Replacements in an antibody Fv against 6-carboxy-5,6,7,8-tetrahydropterin synthase

Target sequence: MKLQAIRLHDFSMGHRVIGEGPDNKCAHLHGHNYRVIFYCESEQESDTDNSSGYVVNLSIVKEKLCMWVEDNYDHRMMIWDKDPILSKLQELEPDHIVSVPFKPSTENIAHHLLTVVGPLQLAGTGARLTKVEIIETMKCSSIAEI

Starting Fv, numbered sequentially along each chain: VH: DVQLQESGPSLVKPSQTLSLTCSVTGDSITSDAWSWIRKFPGNRLEYMGYVLNEEFIYYNPSLKSRISITRDTSKNQYYLDLNSVTTEDTATYYCANYPLGYWGQGTLVTVSA VL: DIVLTQSPATLSVTPGNSVSLSCRASQSKKGTFHWYQQKSHESPRLLIKYASTRESGIPSRFRGRGRGTRFRLSINSVETEDFGMYFCQQRNIFSSTFGGGTKLEIK

All structures and changes in binding described here were predicted by computation, and none was measured.

1. Heavy-chain Y50, which rested on target L120, and light-chain K30, which touched target D71, received the replacements Y50N and K30R. With both applied, predicted binding fell sharply. The mutant could not be placed reliably on the target. Arginine preserved the positive charge, making the lost aromatic ring the likelier cause, but the pair could not be separated. The starting Fv remained the working design.

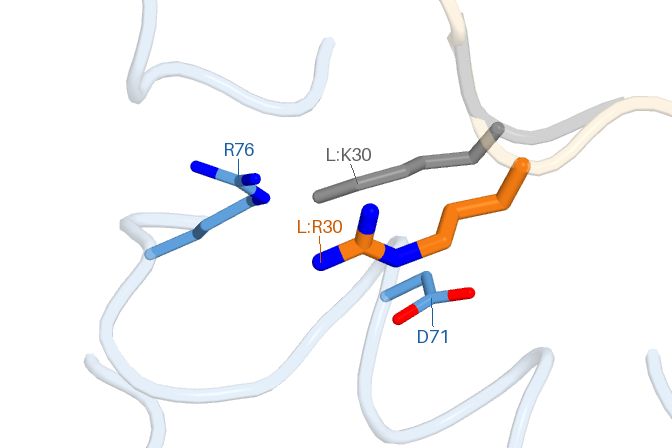
Light-chain K30R near target D71 and R76, overlaid on the earlier pose, with the old side chain gray, the new one orange and target residues blue. Throughout, dashed lines are the polar contacts of just the one model drawn; the text counts only contacts that most of the models share.

2. The replacement L52R changed a heavy-chain leucine that lay against target V116 and L120. It was predicted to be strongly unfavorable and was dropped. No dependable binding arrangement emerged, so the contacts offered no explanation; in these surroundings, arginine apparently could not stand in for leucine.

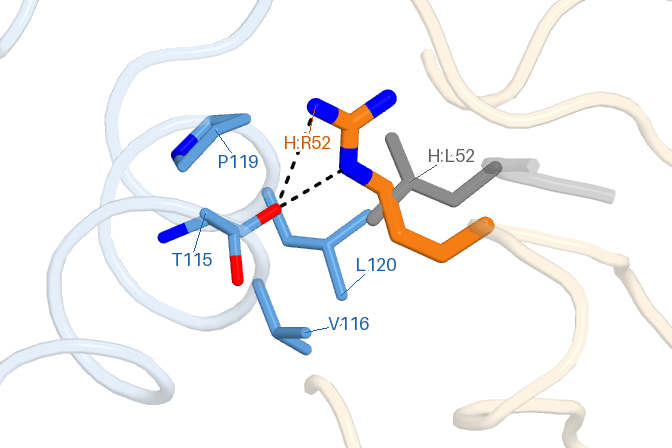
Heavy-chain L52R with target T115, V116, P119 and L120.

3. Heavy-chain F56 touched only target V116 before the replacement F56W. The predicted outcome was an improvement in binding. Tryptophan kept that contact and also reached target P101 and H112, so its broader ring probably buried more surface. This mutant became the working design.

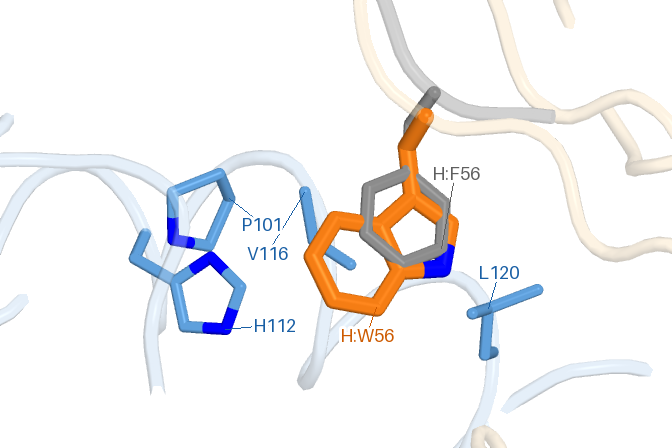
Heavy-chain F56W with target P101, H112, V116 and L120.

4. Heavy-chain Y50N was next made alone, removing the ring beside target L120. After this replacement, the Fv was expected to bind far more loosely, and the working design stood. Asparagine made no lasting contact with the target, probably being too short and polar to cover the leucine. The same defect could have accounted for the first mutant.

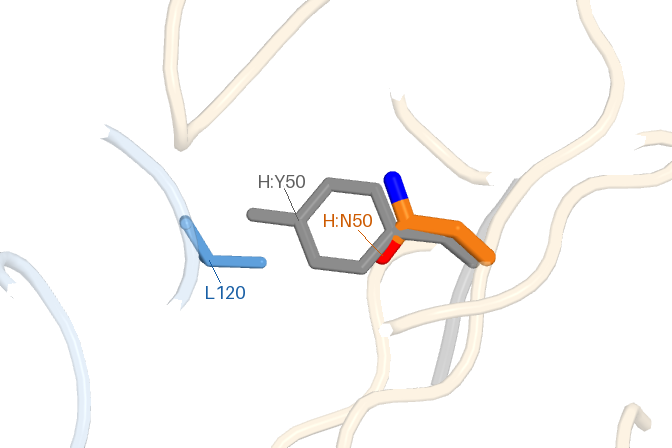
Heavy-chain Y50N with target L120.

5. The replacement L52I exchanged the heavy-chain leucine on target V116 and L120 for its isomer. Modelled binding dropped steeply, and the mutant was set aside. Its position on the target was uncertain. Isoleucine is similarly hydrophobic but branches nearer the backbone, which suggested that shape mattered here.

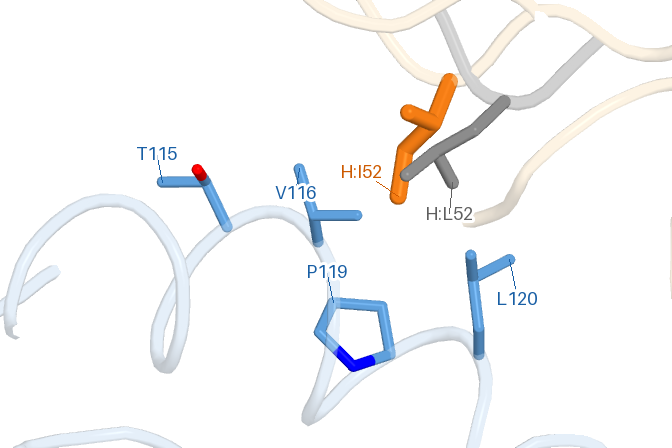
Heavy-chain L52I with target T115, V116, P119 and L120.

6. Heavy-chain S31R and L52R were combined, changing a serine without stable target contacts and the leucine on target V116 and L120. The pair was computed to be favorable and entered the working design. Heavy-chain R52 lay along target V116, P119 and L120 and hydrogen-bonded to the backbone of target T115, while heavy-chain R31 sat near the like-charged target R128. Heavy-chain E55 gained contact with target P101 and a hydrogen bond to target H112, and heavy-chain Y98 reached target A123. Arginine at 52 plausibly supplied both a nonpolar stem and a bonding tip. Since it had fared poorly alone, its value seemed to depend on heavy-chain R31, W56 or both.

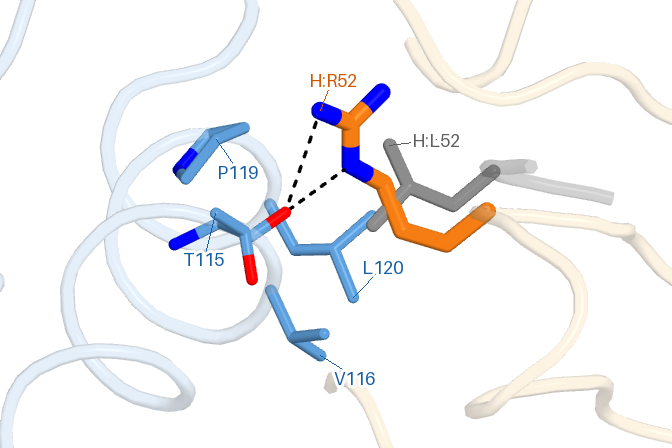
Heavy-chain L52R with target T115, V116, P119 and L120.

7. Light-chain R91 grazed target A123, and light-chain I93 leaned on target W68 and L120; the replacements were R91Y and I93V. The predicted result was a large loss, and neither was kept. No clear binding geometry was found. Valine may have underfilled the hydrophobic contact, or tyrosine may have disturbed the loop.

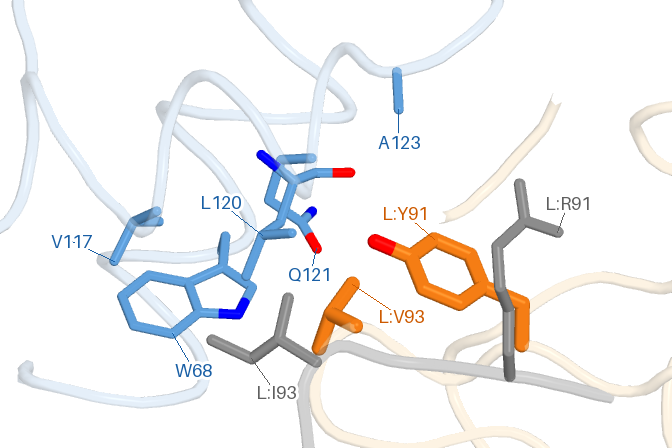
Light-chain I93V and R91Y, overlaid on the earlier pose, with target W68, V117, L120, Q121 and A123.

8. Heavy-chain Y50G and Y98R removed two rings that met target L120, the second also touching target A123. The mutant was expected to bind much more weakly and was discarded. Its placement was unresolved. Uncovering the target leucine was a plausible cause, although neither replacement was isolated.

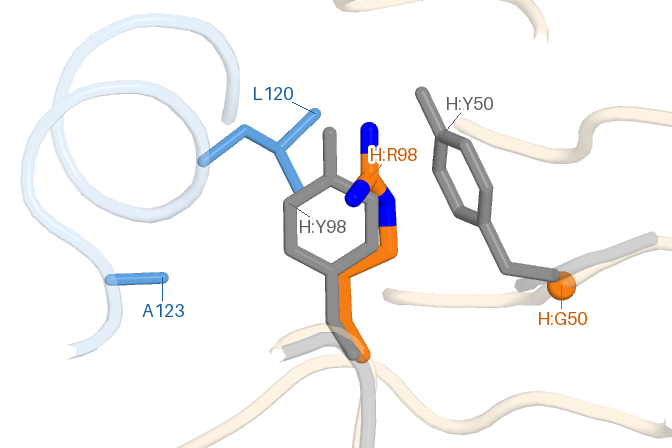
Heavy-chain Y98R and Y50G, overlaid on the earlier pose, with target L120 and A123.

9. The replacement Y50A was made in both chains. Heavy-chain Y50 had covered target L120, while light-chain Y50 had touched target K64 and T125 and hydrogen-bonded to the backbone of target A123. Predicted binding went down markedly, leaving the working design unchanged. No trustworthy complex resulted. Alanine could presumably supply neither the rings' surface nor the hydrogen bond, though each chain's share of the loss was unknown.

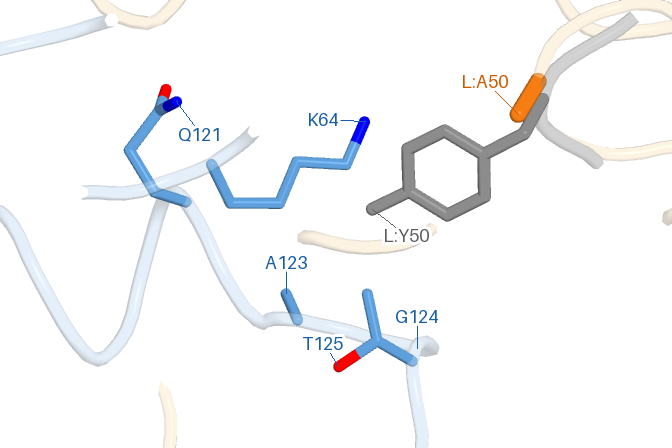
Light-chain Y50A, overlaid on the earlier pose, with target K64, Q121, A123, G124 and T125.

10. Heavy-chain E55D shortened the side chain that touched target P101 and bonded to target H112, and light-chain I93P altered the contact with target W68 and L120. The combination was modelled as highly unfavorable and was not retained. Its orientation remained in doubt. Aspartate may have fallen short of the histidine, or proline may have distorted the light-chain loop.

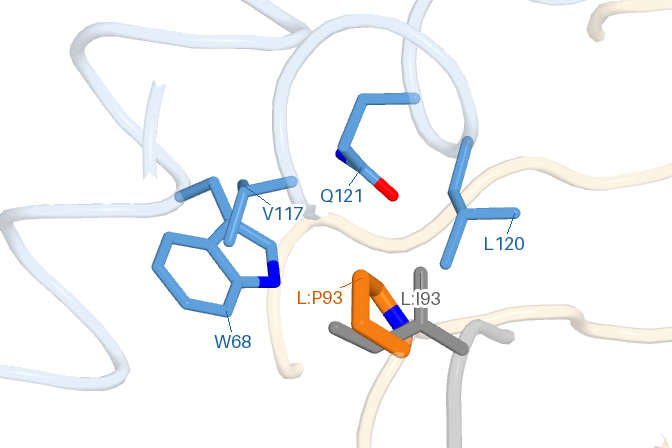
Light-chain I93P with target W68, V117, L120 and Q121.

11. Heavy-chain A33 only brushed target L120, and heavy-chain N53 lightly touched target T115 and V116; the replacements were A33E and N53Q. The computed outcome was a severe loss, and both were dropped. No reliable interface was available to explain it. Larger side chains, one of them charged, may have crowded the edge of the hydrophobic patch.

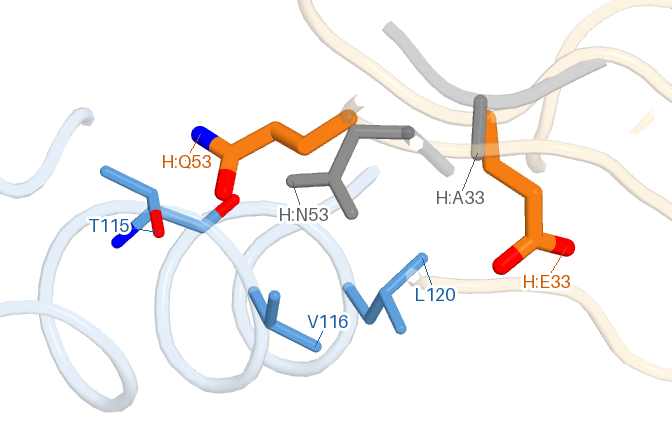
Heavy-chain N53Q and A33E, overlaid on the earlier pose, with target T115, V116 and L120.

12. Heavy-chain R52S and W56Q were paired. The arginine had bonded to the backbone of target T115 and contacted target V116, P119 and L120, while the tryptophan had spanned target P101, H112 and V116. Afterward the Fv was predicted to bind far less tightly, so the working design stayed. The mutant found no definite position, perhaps because both replacements withdrew nonpolar surface from the target helix.

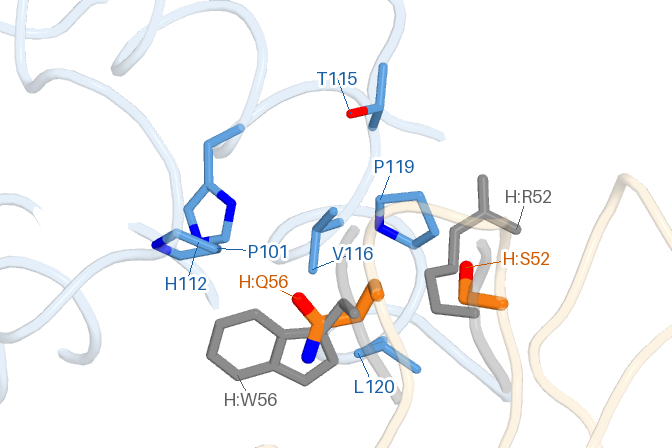
Heavy-chain W56Q and R52S with target P101, H112, T115, V116, P119 and L120.

13. Heavy-chain P99K and light-chain T32Q changed a proline against target A123 and a threonine just within reach of target K64. With these applied, expected binding declined greatly, and neither was carried forward. The complex was too uncertain to show why. Lysine may have lacked a suitable partner, or glutamine may have crowded the interface.

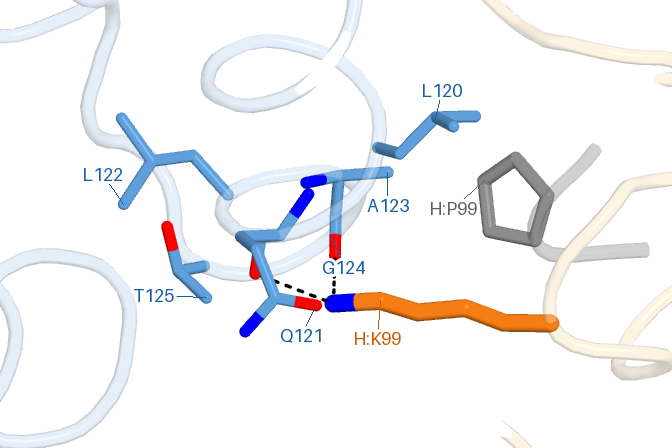
Heavy-chain P99K with target L120, Q121, L122, A123, G124 and T125.

14. Heavy-chain W56L and P99R replaced the tryptophan on target P101, H112 and V116 and the proline on target A123. They were predicted to be favorable together and joined the working design. The Fv shifted on the target. Heavy-chain L56 met target V116 and L120, and heavy-chain R99 hydrogen-bonded to the backbone of target Q121 and A123, despite the nearby positive charge of target K64. Heavy-chain R31 formed a backbone-to-backbone hydrogen bond with target G124, which heavy-chain D32 also touched. Heavy-chain R52 moved its backbone bond from target T115 to P119 and left V116, and heavy-chain E55 lost target P101. The new bonds may have outweighed the lost contacts, and arginine can donate them over a wider span than lysine, but neither replacement could be credited alone.

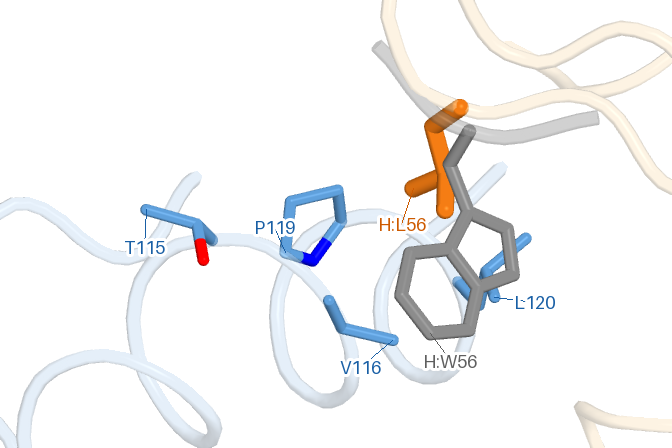
Heavy-chain W56L with target T115, V116, P119 and L120, the previous binder overlaid on the new pose.

15. Heavy-chain L56N and Y98F altered two residues on target L120, the leucine also touching target V116. The predicted outcome was a large loss, and the mutant was rejected. It could not be positioned with confidence. Polar asparagine probably suited this nonpolar surface poorly, although the missing tyrosine hydroxyl could also have mattered.

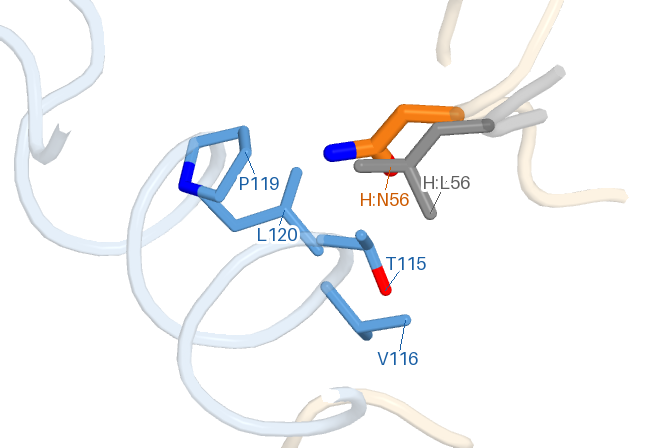
Heavy-chain L56N, overlaid on the earlier pose, with target T115, V116, P119 and L120.

Mutant 14 was the best design, with a confidently modelled interface and far better predicted binding than the starting Fv. It carried heavy-chain S31R, L52R, F56L and P99R, with the light chain unchanged.

Final Fv: VH: DVQLQESGPSLVKPSQTLSLTCSVTGDSITRDAWSWIRKFPGNRLEYMGYVRNEELIYYNPSLKSRISITRDTSKNQYYLDLNSVTTEDTATYYCANYRLGYWGQGTLVTVSA VL: DIVLTQSPATLSVTPGNSVSLSCRASQSKKGTFHWYQQKSHESPRLLIKYASTRESGIPSRFRGRGRGTRFRLSINSVETEDFGMYFCQQRNIFSSTFGGGTKLEIK

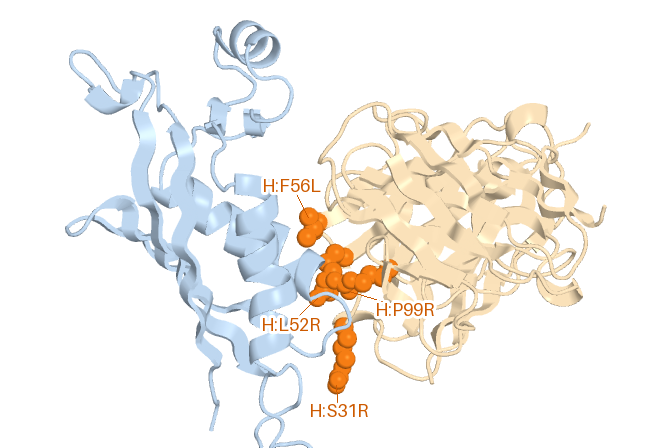
The final complex, with the target pale blue, the binder pale orange and side chains that differ from the start as orange spheres.

The predictions favored nonpolar cover around the helical target residue L120, provided by heavy-chain Y50, L56 and Y98, the stem of heavy-chain R52, and light-chain I93, which also met target W68, V117 and Q121. The case for a ring at heavy-chain 50 was among the clearest, while heavy-chain 56 accepted aromatic or aliphatic hydrophobes according to its surroundings. At the margins, light-chain F94 lay against target H112 and light-chain Y50 hydrogen-bonded to target K64.

They also favored hydrogen bonds to the target backbone where that helix gave way to a loop: from arginine at heavy-chain 52 to target P119, from arginine at heavy-chain 99 to target Q121 and A123, and between the backbones of heavy-chain R31 and target G124. These arginines helped only as parts of combinations. The changes to avoid were small or polar residues at heavy-chain 50, isoleucine at heavy-chain 52 and, on the weaker evidence of paired replacements, polar amides at heavy-chain 56 and valine or proline at light-chain 93.